# Side-chain swaps in an antibody Fv against a BolA family regulator

The target is a BolA family transcriptional regulator from Alphaproteobacteria.

Target sequence: MNRKAKITNILNENLDLYRCYVSDVSESHKGHSGYVKGEETHFEVFIISNDFENKNRLERHKMVNNFLKNEFLGSLHSITYKLMTVSESKKN

Starting Fv, with heavy chain (HC) and light chain (LC) each numbered sequentially: VH: EVKLEESGGGLVQPGGSMKLSCATSGFTFSNFPMDWVRQSPEKGLEWVAEILTKSLGYATYYAESVKGRFTISRDDSKRRVYLQMNTLRAEDTGIYYCTGESVTSPSFPYWGQGTLVTVSA VL: DVVMTQTPLSLPVSLGNQASISCRSSQSLSDSFDQNLFHWYLQKPGQSPKLLIYKVSDRFSGVPDRFSGSGSGTDFTLKISRVEAEDLGVYFCSQDAYGPLTFGSGTKLEIK

Backbone model:
């Protein structure tokens, strides 16, 4: 199972998801810190879940990072997050 | 194999009512938000309504053009989604599709065949 | 509501030739997160729409590699490198980055 799929499974197990998009963006970071050619080192993670209600941006990031802590033991260097509630995602 | 099968369409007079049903199989229905999308020559594809999963409180959302007249509902034990349409207008005429949203992959990968609703005097 | 404008509305093409379909959004899908919510659908004659390309450029399962998507911001393009008879139908773009979900008006691909 590649890291994209593993991250997706962990998030699905720990959150009540409305949306969860995990994107491997490692190749756009070629030449930057933590990049390893041929490895999934950099991700963008977009989550919409009401588990984020009553949590500020930092609390949401800490919550999600805690679910994924074992993934950072390997070559995973960074994740950029967009973390929203359902109501936040519906605002035009 | 994913299957979505709409039923309940037909001819109805303006001001009338109709209830559409969508039977589903081949996926874990309770994990998917479900939507109705309609298609007409004049307006093309239009999103109509969405109902979320149990874990998201079965929250419902409606297009402004149908708010107050249409009610989406679901029965997870039967793997069905419904659309109750009241106070129908000529502009509601179209083919109504049932579709599911993937929460972790692309939206609307599969649609039903559609059921035709004709609102005519 | 976000308006998705497709051009052309009708595209006659000879088999084996390239086809290119444009979709313009009235609001910019301003970052890579929003672009995850831009997709292309194909409706073949007598059928319902089916997902073709998702997240701007990713082919759905079973979609031949002659289909490619690109774009960002307000301008998105679907290309077919060598049109085949099975590609006939109406192509729709969509966005869900700004509620409500909206679709383009469609581009009818016709084989000359």
């Amino acid at each position: 199972m590649n890291r994209k799929a593993k991250i997706t499974n962990i998030l699905n197990e720990n959150l009540d998801l409305y949306r969860c998009y995990v994107s491997d963006v490692s190749e756009s970071h070629k030449g930057h810190s933590g990049y390893v050619k041929g490895e999934e080192t950099h991700f963008e993670v977009f989550i919409i879940s009401n588990d984020f209600e009553n949590k500020n941006r930092l609390e949401r990031h800490k919550m999600v990072n805690n679910f994924l802590k074992n993934e950072f033991l390997g070559s995973l260097h960074s994740i950029t997050y967009k973390l929203m509630t359902v109501s936040e995602s519906k605002k035009n | 194999e994913v299957k979505l099968e709409e039923s309940g369409g037909g001819l109805v007079q303006p001001g009338g009512s109709m209830k559409l049903s969508c039977a589903t199989s081949g996926f874990t229905f309770s994990n998917f938000p479900m939507d109705w999308v309609r298609q007409s020559p004049e307006k093309g594809l239009e999103w109509v309504a969405e109902i979320l999963t149990k874990s998201l409180g079965y929250a419902t959302y409606y297009a402004e053009s149908v708010k107050g007249r249409f009610t989406i509902s679901r029965d997870d034990s039967k793997r069905r989604v419904y659309l109750q349409m009241n106070t129908l207008r000529a502009e509601d005429t179209g083919i109504y599709y049932c579709t599911g949203e993937s929460v972790t992959s692309p939206s609307f990968p599969y649609w039903g065949q559609g059921t035709l609703v004709t609102v005519s005097a | 509501d976000v308006v998705m404008t497709q051009t052309p509305l009708s595209l006659p093409v000879s088999l084996g030739n390239q086809a290119s379909i444009s979709c313009r959004s009235s609001q910019s899908l301003s970052d890579s997160f929003d672009q995850n919510l831009f997709h292309w659908y194909l409706q073949k004659p007598g059928q319902s729409p089916k997902l073709l390309i998702y997240k701007v450029s990713d082919r759905f399962s079973g979609v031949p590699d002659r289909f490619s998507g690109s774009g960002s911001g307000t301008d998105f393009t679907l290309k077919i490198s060598r049109v085949e008879a099975e590609d006939l139908g109406v192509y729709f773009c969509s966005q869900d980055a700004y509620g409500p979900l909206t679709f383009g008006s469609g581009t009818k691909l016709e084989i000359k």

All structures and effects on binding described here are computed predictions, not measurements.

## HC S107R

HC S107, in CDR-H3, grazes target R19 and Y21. The calculation has no real preference between this mutant and the starting design, which remains the baseline. The arginine packs against R19, but the like charges may cancel any benefit.

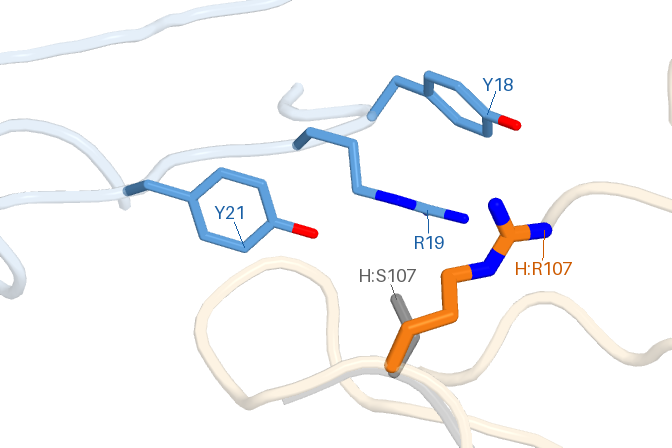
HC S107R near target Y18, R19 and Y21, with the old side chain gray, the new one orange and target residues blue. In every panel, a dashed line is a polar contact in that particular model; the text counts only contacts that most of the models share.

## HC S105D and LC Y98H

HC S105 in CDR-H3 brushes target Y21, while LC Y98 in CDR-L3 rests against target N92. The pair is favored by the calculation and becomes the baseline. The aspartate has no steady target contact and the histidine only skims N92, but HC P106 now packs on Y21. This suggests a repositioned CDR-H3, although this mutant alone cannot credit either swap.

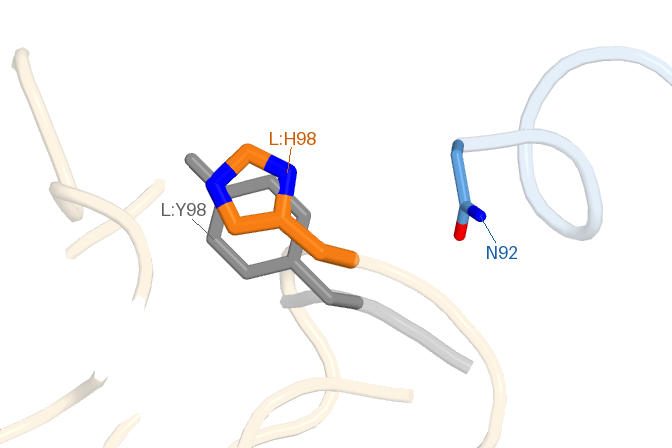
LC Y98H beside target N92.

## HC P109I

HC P109, late in CDR-H3, has no steady contact with the target. The calculation favors isoleucine, which is carried forward. It also stays clear of the target, so contacts do not explain the gain; replacing a rigid proline may let the loop settle differently.

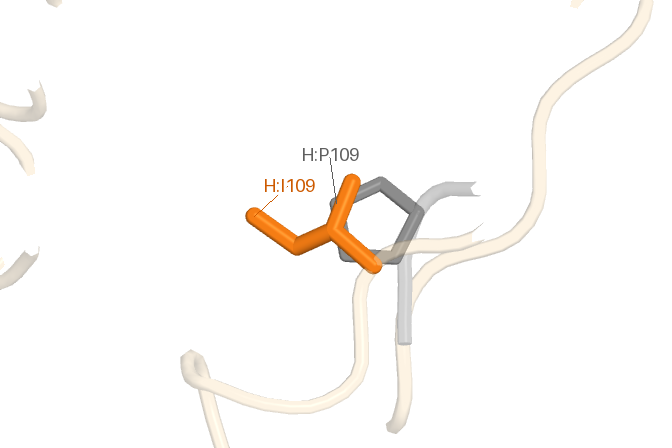
HC P109I, with no target residue close enough to be drawn.

## HC V103I

HC V103 in CDR-H3 lies against target L17, Y18 and R19, and forms a backbone hydrogen bond with C20 in a target strand. The mutant is neither favored nor disfavored, and valine stays. Isoleucine reproduces these contacts, so its extra carbon appears to fit without adding anything.

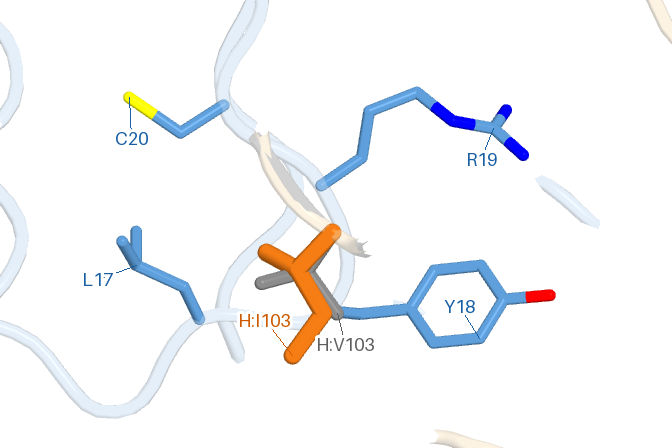
HC V103I with target L17, Y18, R19 and C20.

## HC E50D/P106L

HC E50 in CDR-H2 packs against and hydrogen-bonds to target Y18, and forms a salt bridge with helical K90. HC P106 rests on target Y21. This mutant is strongly disfavored by the calculation.

The shorter aspartate keeps both polar bonds but loses the packing, while leucine sits on Y18 and R19 instead of Y21. Also lost are the hydrogen bonds from HC V103 to target C20 and HC E101 to Y21, and the contact of HC S55 with D16. CDR-H3 seems displaced, though either swap could be responsible.

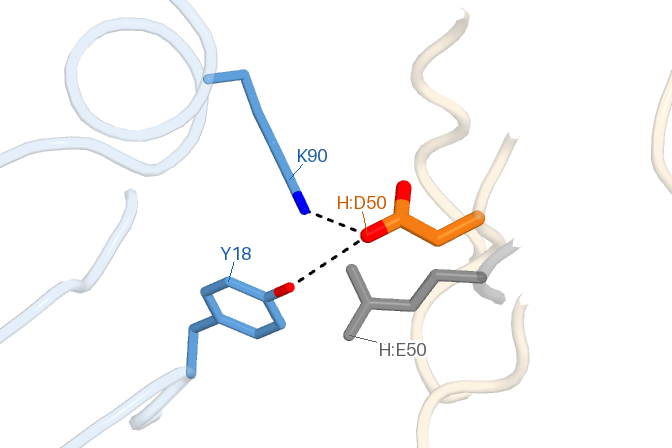
HC E50D with target Y18 and K90.

## LC D34L

LC D34 in CDR-L1 forms a salt bridge with K82 on a target strand. Leucine leaves the calculation essentially indifferent and is not adopted. It packs against K82 while LC D31 takes over the salt bridge, which may explain why losing the charge costs so little.

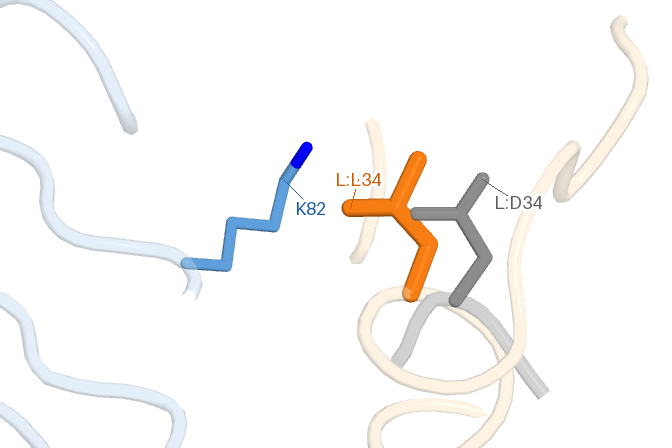
LC D34L beside target K82.

## HC P33L/D105S/F108I and LC S30L

HC P33 in CDR-H1 packs on target Y18, and HC D105 lightly touches Y21. HC F108 in CDR-H3 and LC S30 in CDR-L1 have no steady target contacts. The calculation heavily disfavors the combination. No reliable bound arrangement emerges, so neither the new contacts nor the role of any single swap can be read.

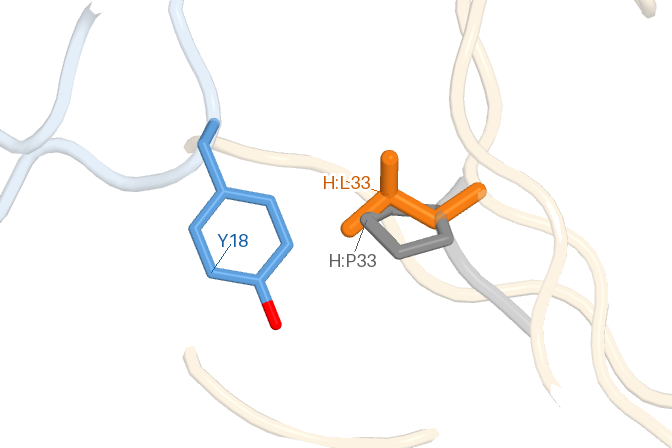
HC P33L with target Y18.

## HC L52G/D105R and LC L37G/G99S

HC L52 in CDR-H2 packs on target Y18 and V86, and LC L37 in CDR-L1 covers R19, Y21 and F46. HC D105 and LC G99 (CDR-L3) only graze Y21 and N92, respectively. Together the swaps are disfavored by a wide margin.

The glycines give up nearly all the leucines' packing, and the arginine finds no steady partner. The serine packs on target K90 and hydrogen-bonds to N92 through the backbone, but HC S55 and L56 leave D16. Lost hydrophobic cover is a plausible cause, as is losing HC D105.

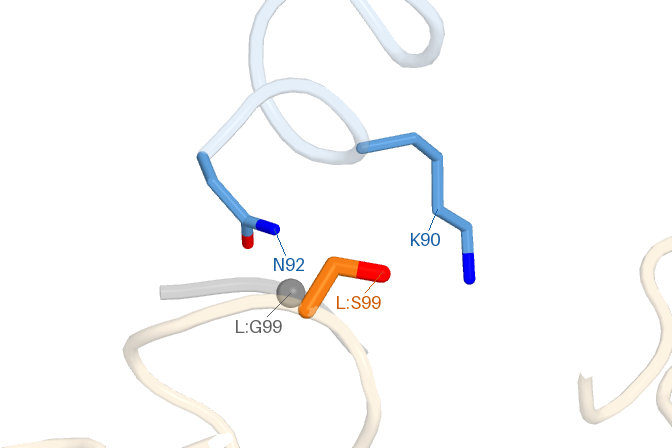
LC G99S with target K90 and N92.

## HC E50D and LC L37E

HC E50 engages target Y18 and K90, while LC L37 lies across R19, Y21 and F46. The calculation strongly disfavors this mutant. The aspartate again keeps its polar bonds without packing on Y18. The glutamate gains a salt bridge to R19 but no longer packs on Y21. Ion pairing may be poor compensation for lost aromatic contact, though the swaps cannot be separated.

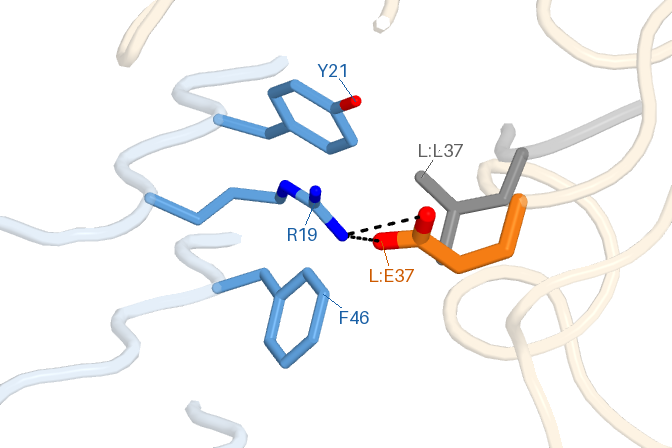
LC L37E with target R19, Y21 and F46.

## LC H98Y

LC H98 makes only glancing contact with target N92. Restoring tyrosine is about neutral in the calculation, so histidine stays. Tyrosine also just brushes N92, while LC G99 regains a backbone hydrogen bond to it. The earlier gain therefore probably owes more to HC S105D.

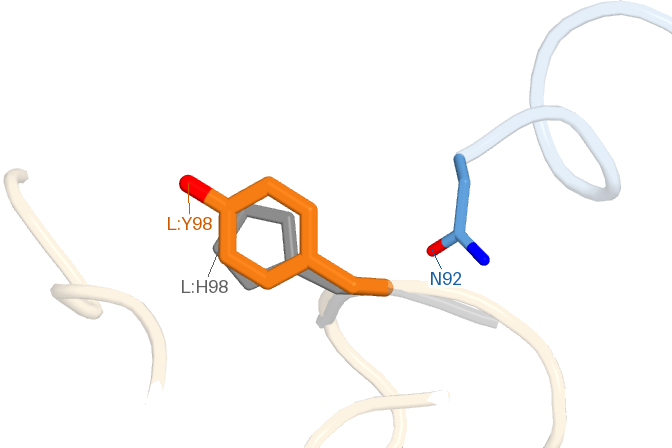
LC H98Y beside target N92.

## HC E50F/V103Q/T104Y and LC G99N

HC E50 holds target Y18 and K90, HC V103 lines L17 through C20, HC T104 packs on helical T8, and LC G99 skims N92. This set is sharply disfavored, and the model cannot place the Fv with confidence. Phenylalanine cannot make glutamate's polar bonds, and the larger CDR-H3 residues may crowd the target, but neither explanation is tested alone.

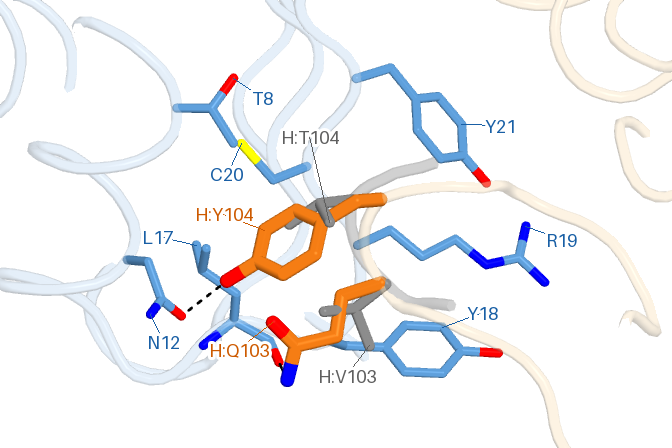
HC V103Q/T104Y with target T8, N12, L17, Y18, R19, C20 and Y21.

## HC E101L

HC E101 in CDR-H3 hydrogen-bonds to target Y21. The calculation rates the mutant about level with the baseline, which is retained. Leucine only brushes R19 and Y21, suggesting that the hydrogen bond contributes little.

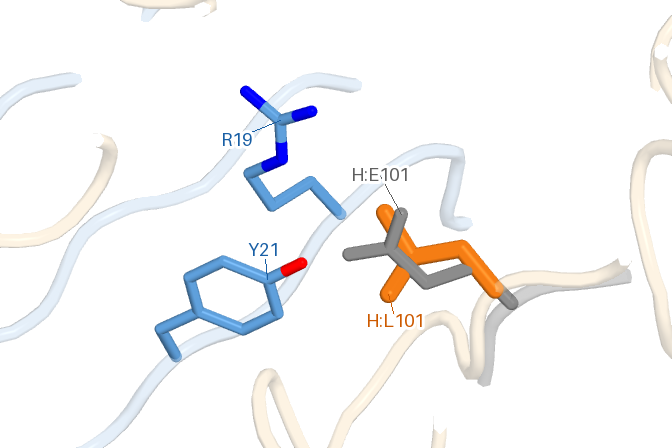
HC E101L with target R19 and Y21.

## HC D105S

HC D105 has just a slight contact with target Y21. Returning it to serine is strongly disfavored by the calculation. Serine touches Y21 just as lightly, yet contacts disappear between HC T104 and target T8, HC E101 and Y21, and LC F33 and V45.

The aspartate thus seems to act indirectly, perhaps by shaping CDR-H3 or complementing nearby positive charge. Its removal could also account for both earlier four-swap mutants that replace it.

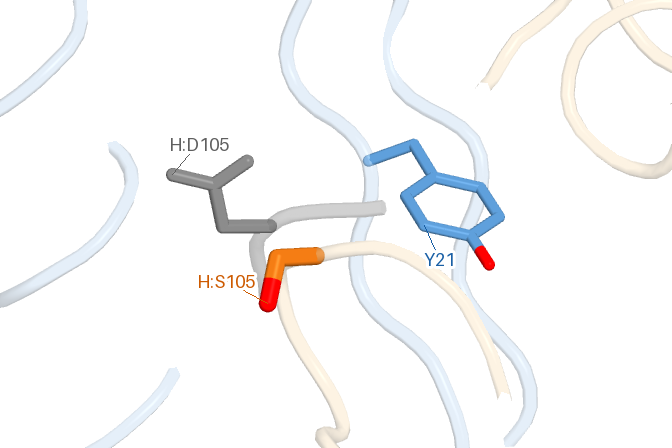
HC D105S beside target Y21.

## HC P33L and LC D34L/Q35Y/D96R

HC P33 packs on target Y18. LC D34 and D96 (CDR-L3) form salt bridges with K82 and R19, respectively, while LC Q35 in CDR-L1 has no steady contact. The calculation favors this mutant, and all four swaps enter the baseline.

HC L33 reaches both Y18 and R19, LC L34 packs on F46 and K82, and LC Y35 stays off the target. LC R96 puts a like charge near R19, but HC E50 now pairs with that target arginine. Broader packing and an exchange of salt-bridge partners may explain the gain. No swap can claim it individually, and LC D34L alone is neutral.

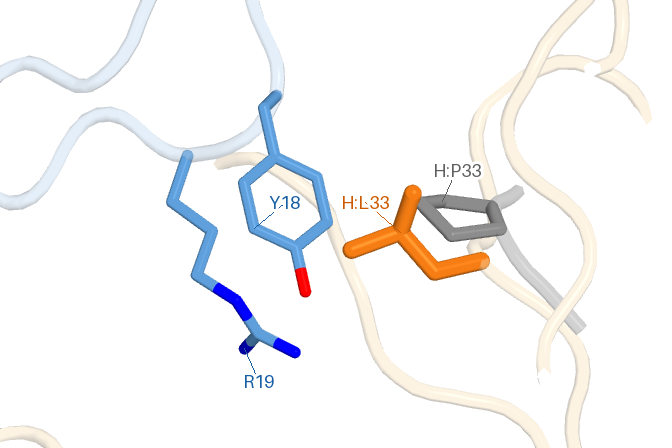
HC P33L with target Y18 and R19.

## HC T104I and LC L37E

HC T104 rests on target T8, and LC L37 packs on R19, Y21 and F46. The pair is heavily disfavored by the calculation.

Isoleucine keeps the T8 contact. Glutamate trades the leucine's packing for a salt bridge to R19 and a hydrogen bond to Y21. Meanwhile, HC L33 and E50 lose R19, and LC S32 loses its hydrogen bond to target E44. The glutamate may draw R19 away from its other partners, although it is never tested alone.

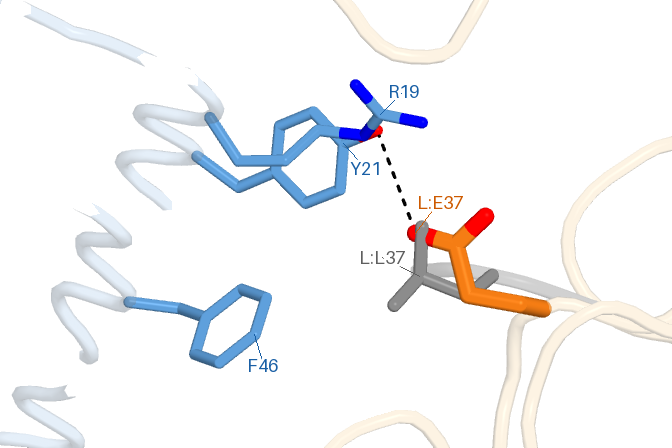
LC L37E with target R19, Y21 and F46.

## What the predictions favor

The best design carries HC P33L/S105D/P109I and LC D34L/Q35Y/Y98H/D96R. The calculation strongly favors it over the start, and its modelled interface is confident.

Final sequence: VH: EVKLEESGGGLVQPGGSMKLSCATSGFTFSNFLMDWVRQSPEKGLEWVAEILTKSLGYATYYAESVKGRFTISRDDSKRRVYLQMNTLRAEDTGIYYCTGESVTDPSFIYWGQGTLVTVSA VL: DVVMTQTPLSLPVSLGNQASISCRSSQSLSDSFLYNLFHWYLQKPGQSPKLLIYKVSDRFSGVPDRFSGSGSGTDFTLKISRVEAEDLGVYFCSQRAHGPLTFGSGTKLEIK

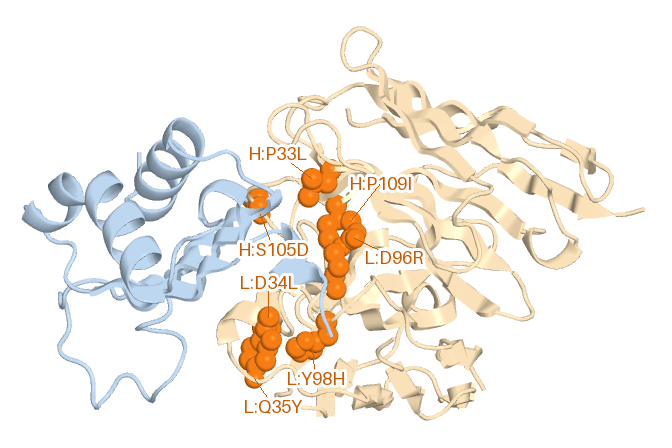
The final complex, with the target pale blue, the binder pale orange and side chains that differ from the start as orange spheres.

The predicted interface centers on the target strand from Y18 to Y21. The favored design surrounds Y18 with nonpolar side chains at HC 33, 52, 56 and 103, and uses HC E50 to reach Y18, R19 and K90. Valine or isoleucine suits HC 103, preserving the backbone bond to C20. Proline at HC 106 and leucine at LC 37 cover Y21. On neighboring strands, LC F33 and L34 pack around F46 and K82, with LC D31 supplying the salt bridge.

The predictions also favor aspartate at HC 105 and isoleucine at HC 109, despite little or no direct contact. The swaps tried at HC 101, HC 107 and LC 98 matter little. Replacing HC D105 with serine is the clearest change to avoid. Mutants that alter HC E50, or put glycine or glutamate at LC 37, are consistently disfavored, though always alongside other swaps. Overall, the predictions favor keeping the target's aromatic residues covered over trading that packing for a new salt bridge.